User: The target is a helix-turn-helix domain protein from Clostridiaceae, and the binder is an antibody Fv.

Target: MLSDNIKRLMTVKNITSKKLAEMVGVSPTHISYILNNKREPSMELLNKIATALGVSIDEVFQTKSLNEPSSSSKNTSHDEKKKQISTVAAHLEEKNLTPQKLKLLNDYIDILFNDEF

Starting Fv: VH: EVQLQESGPSLVKPSQTLSLTCSVTGDSITIGQWSWIRKFPGNKLEYMGYIYDDGETGYHPSLKSRISITRDTSKNQYYLQLNSVTTEDTATYYCASNFHEVWGAGTTVTVSS VL: DIVLTQSPATLSVTPGDSVSLSCRASQSIYKMLHWYQQKSHESPRLLIKYATDLMSGIPSRFSGSGSGTDFTLSINSVETEDFGMYFCQQSYTSHKTFGGGTKLEIK

Structure prediction before any mutation:
Amino acid sequence: MLSDNIKRLMTVKNITSKKLAEMVGVSPTHISYILNNKREPSMELLNKIATALGVSIDEVFQTKSLNEPSSSSKNTSHDEKKKQISTVAAHLEEKNLTPQKLKLLNDYIDILFNDEF
Amino acid sequence: EVQLQESGPSLVKPSQTLSLTCSVTGDSITIGQWSWIRKFPGNKLEYMGYIYDDGETGYHPSLKSRISITRDTSKNQYYLQLNSVTTEDTATYYCASNFHEVWGAGTTVTVSS
Amino acid sequence: DIVLTQSPATLSVTPGDSVSLSCRASQSIYKMLHWYQQKSHESPRLLIKYATDLMSGIPSRFSGSGSGTDFTLSINSVETEDFGMYFCQQSYTSHKTFGGGTKLEIK
């Protein structure tokens, strides 16, 4: 799904749904509804999402079937999960966390774990 | 499960206003995107417009001067109003939700003298 | 306006055949193309979103491909419940449009 790829890119780029909403000029609810398939995103919004995530529009449409990186990863264990968590933590350590940024991160974490993206 | 049901007149005279209701059960219209689509004789489909959960609307440009989509959240209903109809507005009208994953059964409206 | 041209207009097949239905857009719409099925006396049903994403509950014999201007809906081993109309729809513009449809009928 397009929404799953956007969520994956958000995780990789360490961008919360609240921050993404701010960057593209829509409400956090609007982004949440797109990510949960409750609203259909416009092409204009998809272009803004791609820009905010620092990726091409083609990458936004990418499924796991894109073979170039083929990092394919179906057989890798929960070591991959730990690596992903560590990547987020390391990225946070490199950043200058402000109280506002911390709040945005906490909101995103709540969304990821309570709603089962 | 989400269910949508269209209701309204089956016959409307030219130059009158067509008014249809979509009654929604199983989900709140305050969440997501809610649409009107029509199917002309000859199996041609036209996307007429939508209303978002926050009340904002978008309309097909060819209909923008004649169309209005509104809602009543307390009744969990949304509405189509199409002004100044002609015989070319004869169609089956559908309401639909969430990338059109669930559609109503449709209601056939004939515009005739 | 973006015009979607579906071909063929009618496709007559025997159950068990594999088929491909074409949708061509008048300009690039990236992957903003969706496929619907409408059987007799039923409302349309969404099969595929964004050219390739199969909807939940749709049999795996359905698949979609394409991007840009050329799109294909494929049915591997047609079953009797698959006969009906198939429409493509673009969401690239707010002025959304449908193709003219392909009728899949029993030979």

What is the site like?

Model: It spans a polar loop, Asn37 to Pro41, nearby Tyr33, and hydrophobic residues including Met1, Leu2, Met43, Leu46, Ile57 and Phe61. All structures and outcomes here are computed, not measured. Numbering is sequential along each chain; antibody residues carry VH or VL, and the rest are the target's. Each mutant is compared with the baseline, the best design so far.

User: Summarise the binding consequence of VH D53S.

Model: Reduced predicted binding. VH Asp53, in CDR-H2, rests against Tyr33 and forms a salt bridge with Arg39. Serine cannot supply that charge, which may explain why the mutant has no reliable placement.

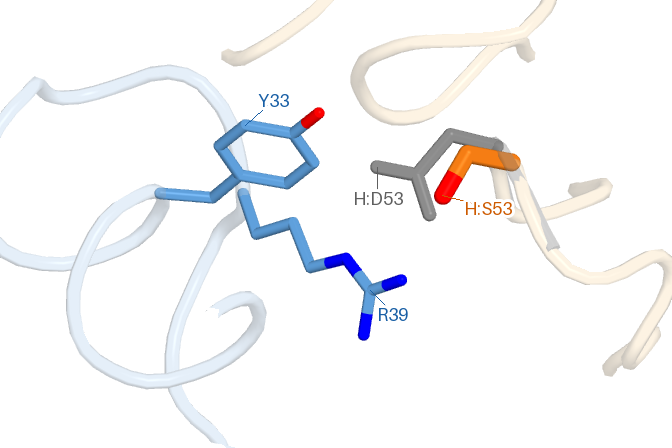
VH D53S laid onto the earlier pose, with the old side chain gray, the new orange, and target Tyr33 and Arg39 blue. Each close-up shows one of several predicted models, with close polar atoms joined by dashes; the discussion ignores those that don't recur across predictions.

User: How does VL M32L change binding?

Model: It boosts predicted binding and becomes the baseline. Like methionine, leucine at this CDR-L1 position nestles against Met43, Leu46 and Phe61, and VL Lys49 gains a salt bridge to Glu40. The less flexible side chain may suit this hydrophobic patch better.

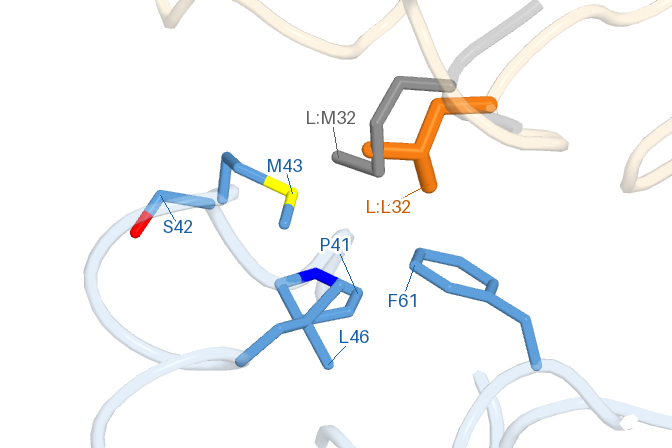
VL M32L beside Met43, Leu46 and Phe61.

User: With VL S91R, is the binder stronger or weaker?

Model: Weaker, as modelled. VL Ser91, in CDR-L3, only grazes Glu40. Arginine forms a salt bridge there, but VL Lys49 loses its own, VL Lys31 leaves Phe61, and VL Leu32 leaves Leu46. The added bulk seems to cost more than the charge earns.

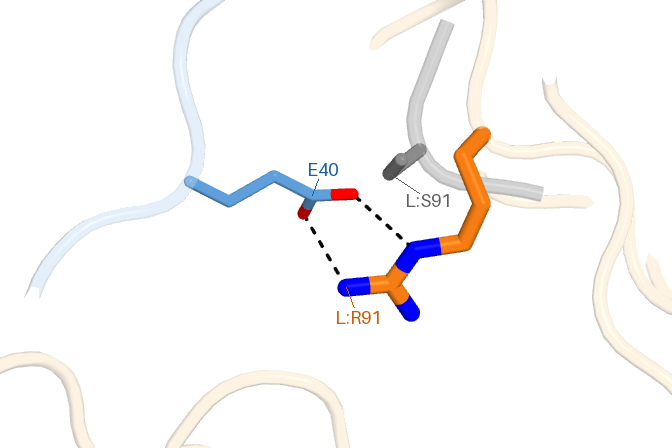
VL S91R beside Glu40.

User: Is VH Q33K with VH N98L an upgrade or a downgrade?

Model: A large predicted downgrade, with no dependable binding arrangement. VH Gln33, in CDR-H1, hydrogen-bonds to the backbone of Lys38 and Glu40, while VH Asn98, in CDR-H3, has no stable contact. Disturbing those bonds is plausible, but neither mutation can be singled out.

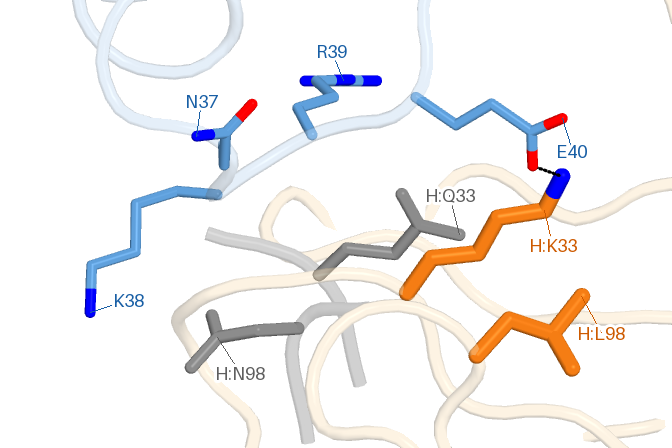
VH Q33K and N98L near Asn37, Lys38, Arg39 and Glu40.

User: Sum up the effect of VL S91N.

Model: Greatly reduced predicted binding. Asparagine brushes Glu40 just as serine does, and VL Asp53 loses its hydrogen bond to the Met1 backbone. These small changes do not explain so large a drop.

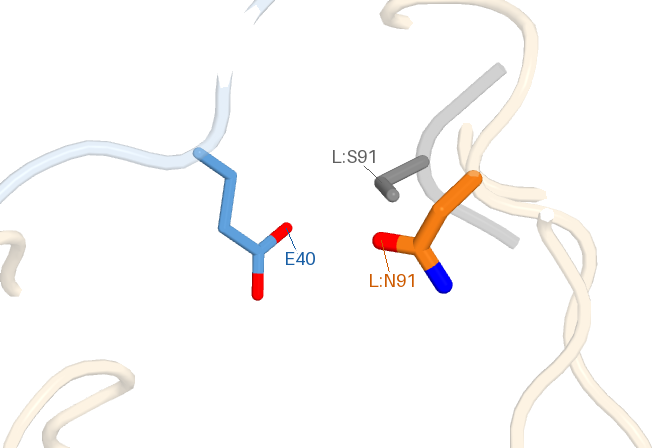
VL S91N beside Glu40.

User: What do VH D54E and VL D53E together do to binding?

Model: They erode it in the prediction. In CDR-H2, VH Glu54 loses aspartate's salt bridge to Arg39. In CDR-L2, VL Glu53 still touches Met1, but its hydrogen bond moves from that backbone to Leu2's. VH Phe99 also leaves Asn37 and Arg39, and VL Lys49 loses its Glu40 bridge. Both charges are preserved, so length probably matters at one or both positions.

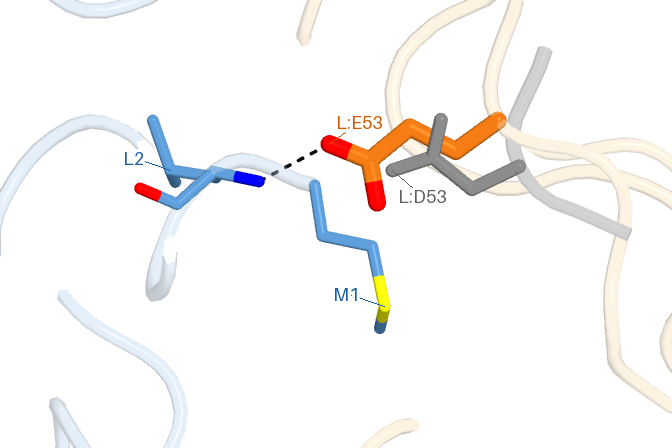
VL D53E beside Met1 and Leu2.

User: Would VL Y50K make a stronger or weaker binder?

Model: Much weaker, by prediction. VL Tyr50, in CDR-L2, lies against Leu2, whereas the lysine mutant cannot be placed with certainty. A flexible, charged chain is probably a poor substitute for a ring against leucine.

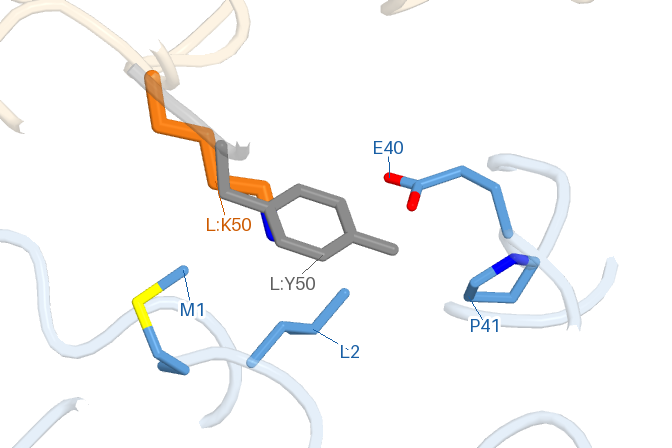
VL Y50K near Met1, Leu2, Glu40 and Pro41.

User: Upgrade or downgrade for VH F99H with VL S91D?

Model: A steep computed downgrade, leaving the arrangement uncertain. VH Phe99, in CDR-H3, covers Asn37, Arg39 and Glu40. Histidine is more polar, and VL Asp91 would bring a negative charge near Glu40. Either could be responsible.

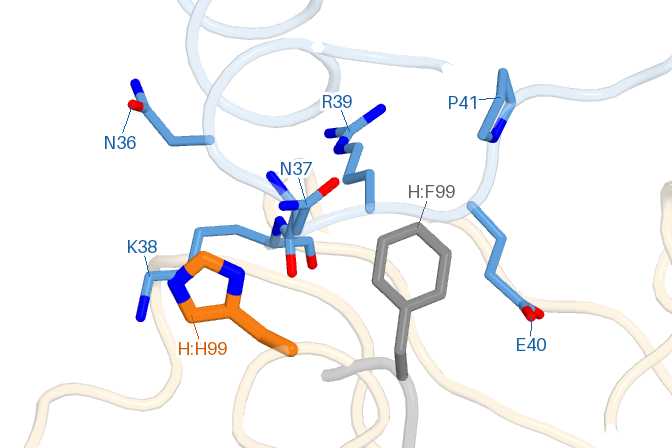
VH F99H laid onto the earlier pose near Asn37, Arg39 and Glu40.

User: Summarise the consequence of VH F99L with VL D53E.

Model: Sharply reduced predicted binding, with no trustworthy complex. The mutations alter both the ring against Asn37, Arg39 and Glu40 and the aspartate bonded to the Met1 backbone. This pair alone cannot separate their effects.

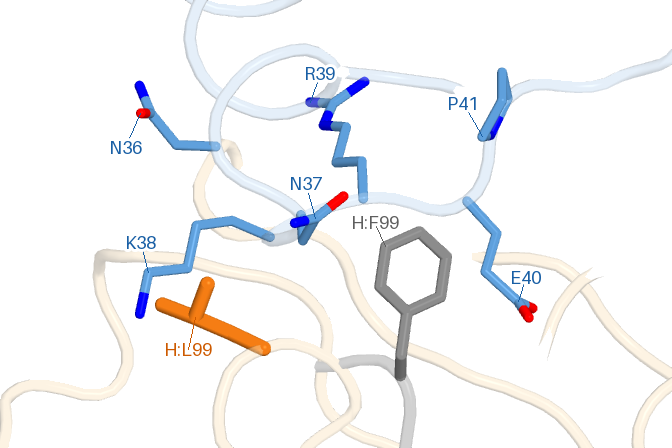
VH F99L laid onto the earlier pose near Asn37, Arg39 and Glu40.

User: How does VH D53W affect binding?

Model: It severely erodes predicted binding, and no clear arrangement emerges. Tryptophan removes the charge that pairs with Arg39 and may also crowd Tyr33.

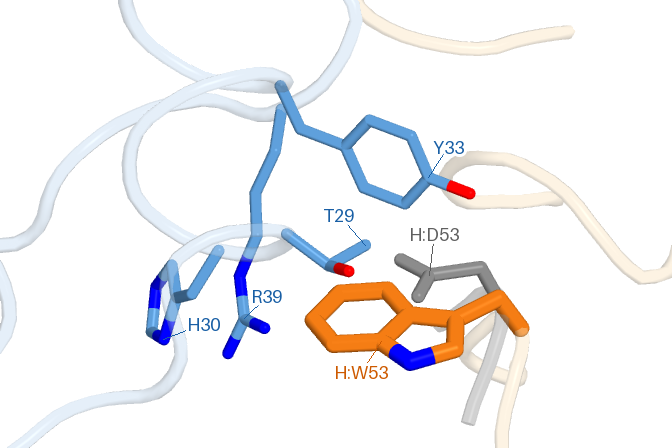
VH D53W near Thr29, His30, Tyr33 and Arg39.

User: Stronger or weaker with VH D53K?

Model: Far weaker in the model, again without a reliable placement. Lysine puts a positive charge where aspartate pairs with Arg39. Small, aromatic and basic replacements all lose ground, suggesting that this position needs its acid.

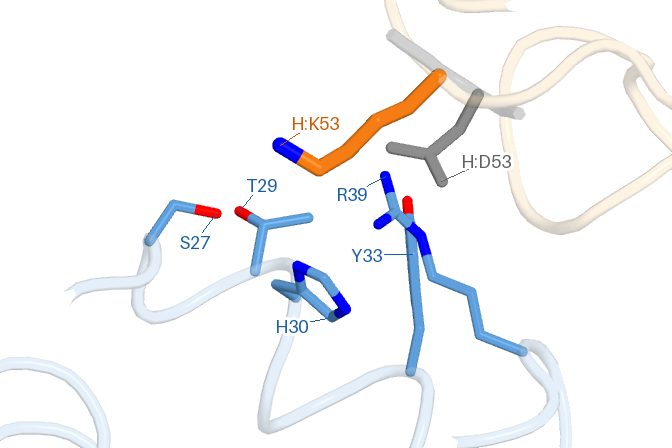
VH D53K laid onto the earlier pose near Tyr33 and Arg39.

User: Is VL K49N an upgrade or a downgrade?

Model: A major predicted downgrade. VL Lys49 is a framework residue, yet it forms a salt bridge with Glu40. Shorter, neutral asparagine merely skims Met1, so the lost charge pair is the likely cause.

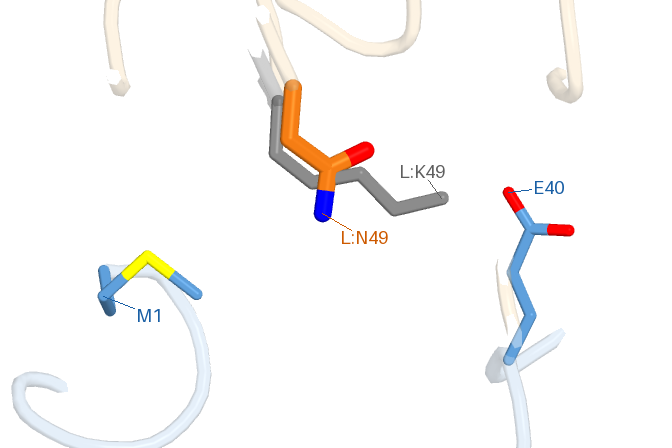
VL K49N near Met1 and Glu40.

User: What is the consequence of VL H34N?

Model: Reduced predicted binding. Histidine and asparagine at this CDR-L1 position both make only glancing contact with Glu40, so the contacts leave the result unexplained.

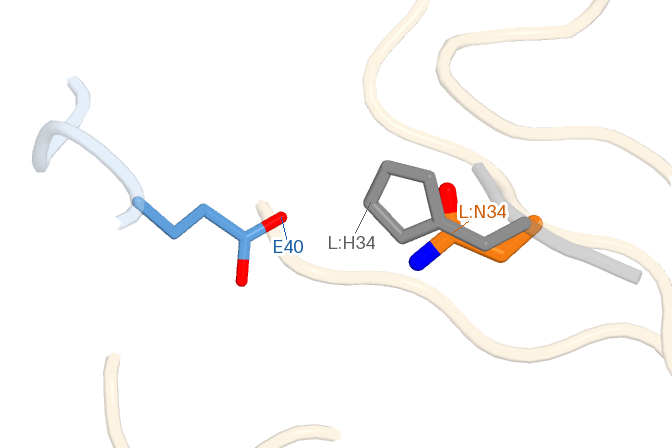
VL H34N beside Glu40.

User: How does VH F99L on its own change binding?

Model: It boosts predicted binding and joins VL M32L in the baseline. Leucine keeps Asn37 and Glu40 but gives up Arg39, which VH Gln33 now touches, and VH Asp27 gains a salt bridge to Lys38. A smaller hydrophobic group may let the loop settle closer. This also implicates VL D53E in the earlier pair's decline, at least alongside this leucine.

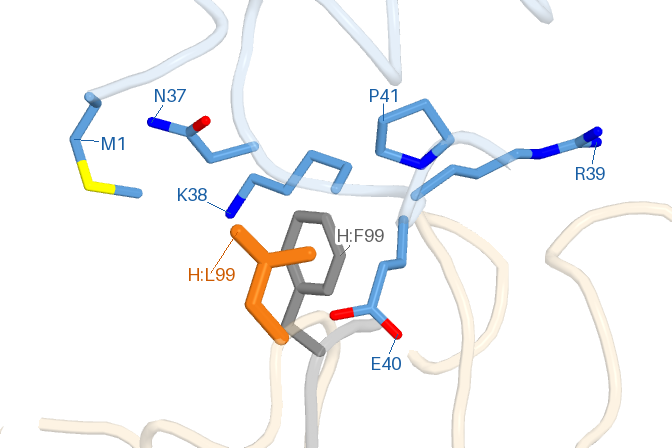
VH F99L near Asn37, Lys38, Arg39 and Glu40.

User: Would VH G32S give a stronger or weaker binder?

Model: Much weaker, as computed. VH Gly32, in CDR-H1, lightly touches Tyr33, Lys38 and Arg39; serine grazes only Lys38. Neighbouring VH Ile31 loses Tyr33 and Lys38, and the VH Asp27 salt bridge breaks. The loop probably needs glycine's small size or backbone freedom.

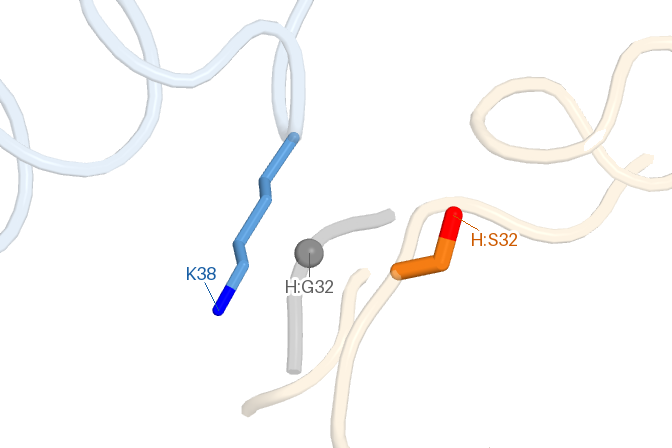
VH G32S beside Lys38.

User: Upgrade or downgrade for VH L99G?

Model: A predicted downgrade. Leucine sits against Asn37 and Glu40, whereas glycine scarcely reaches Glu40, and VH Gln33 loses Arg39. Although leucine improves on phenylalanine, some hydrophobic bulk appears necessary.

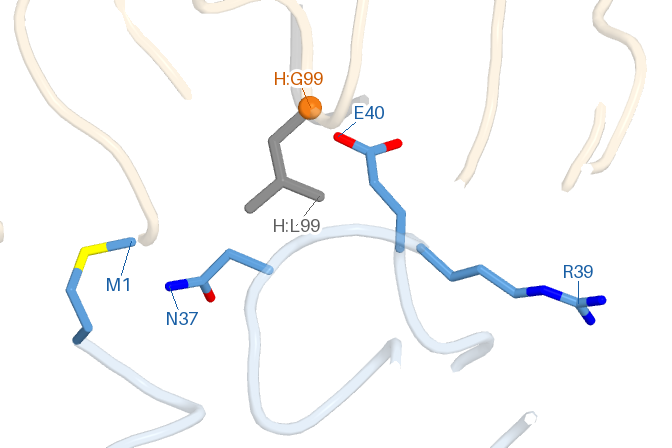
VH L99G near Asn37, Arg39 and Glu40.

User: Summarise the effect of VH N98Y with VL Y30F.

Model: Enhanced predicted binding, and both enter the baseline. VH Asn98 by now touches Lys38, and tyrosine keeps that contact. VL Phe30, in CDR-L1, retains tyrosine's contacts with Met43, Ile57 and Phe61. VH Leu99 gains Arg39, while VH Asp27 again lacks its Lys38 bridge. A ring may suit lysine's long chain, and shedding a hydroxyl may suit the hydrophobic patch, but the credit cannot be divided.

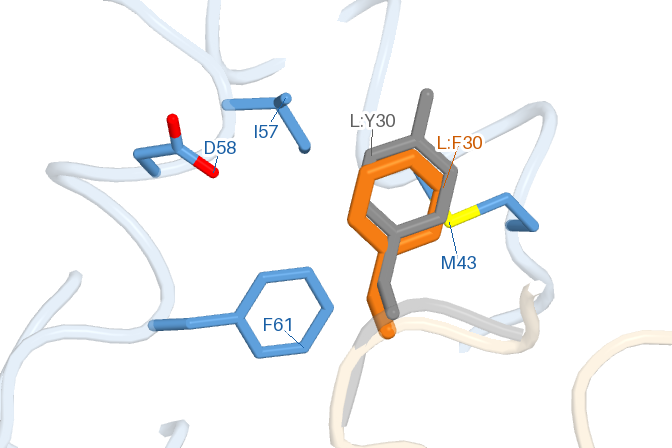
VL Y30F beside Met43, Ile57 and Phe61.

User: What does VL S91Y do to binding?

Model: It badly erodes predicted binding. VL Ser91 now sits against Glu40, and with tyrosine the complex cannot be modelled reliably. Every replacement tried here is larger than serine, suggesting limited room, with arginine perhaps partly compensated by its salt bridge.

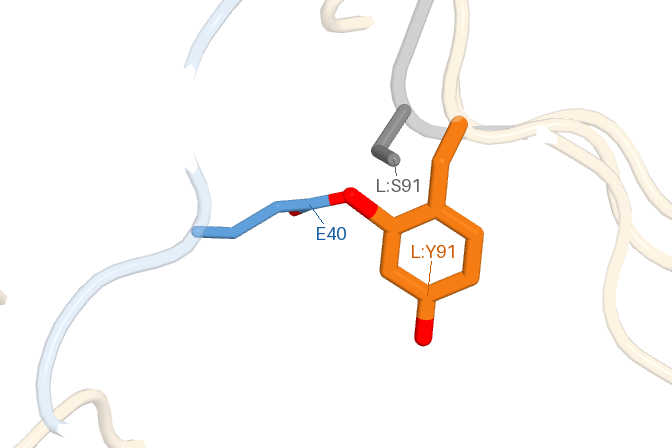
VL S91Y beside Glu40.

User: Which design is best overall?

Model: The one carrying VH N98Y and F99L with VL Y30F and M32L. It is predicted to bind far better than the starting Fv, with a confidently modelled interface.

Final Fv: VH: EVQLQESGPSLVKPSQTLSLTCSVTGDSITIGQWSWIRKFPGNKLEYMGYIYDDGETGYHPSLKSRISITRDTSKNQYYLQLNSVTTEDTATYYCASYLHEVWGAGTTVTVSS VL: DIVLTQSPATLSVTPGDSVSLSCRASQSIFKLLHWYQQKSHESPRLLIKYATDLMSGIPSRFSGSGSGTDFTLSINSVETEDFGMYFCQQSYTSHKTFGGGTKLEIK

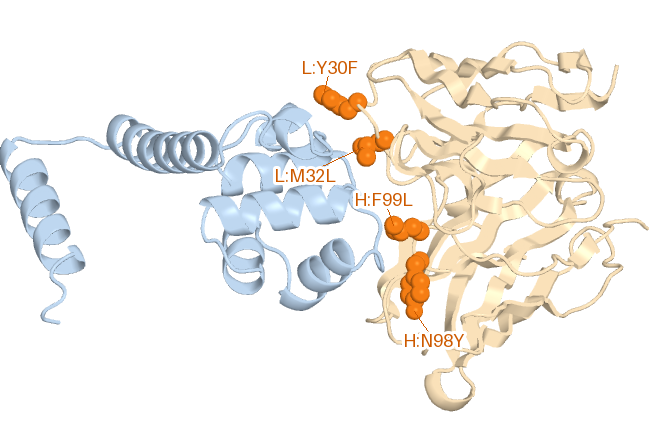
The whole final complex, target pale blue and binder pale orange, with side chains that differ from the start as orange spheres.

User: What does this target want from a binder?

Model: The predictions favor matched charges along its polar loop: VH Asp53 and Asp54 for Arg39, and VL Lys49 and Lys96 for Glu40. VH Gln33 bonds to that loop's backbone, while VH Ile31, Tyr98 and the medium-sized Leu99 provide surface against it.

On the hydrophobic patch around Met43 and Phe61, they favor nonpolar VL Phe30 and Leu32. At the target's N-terminus, they favor aromatic VL Tyr50 against Met1 and Leu2, with short VL Asp53 bonded to the backbone.

They argue against enlarging VH Gly32 or VL Ser91, removing the charge of VH Asp53 or VL Lys49, swapping VL Tyr50 for lysine or VL His34 for asparagine, and stripping VH Leu99 to glycine. Lengthening the interface aspartates also looks unfavorable, though that evidence comes only from paired mutations.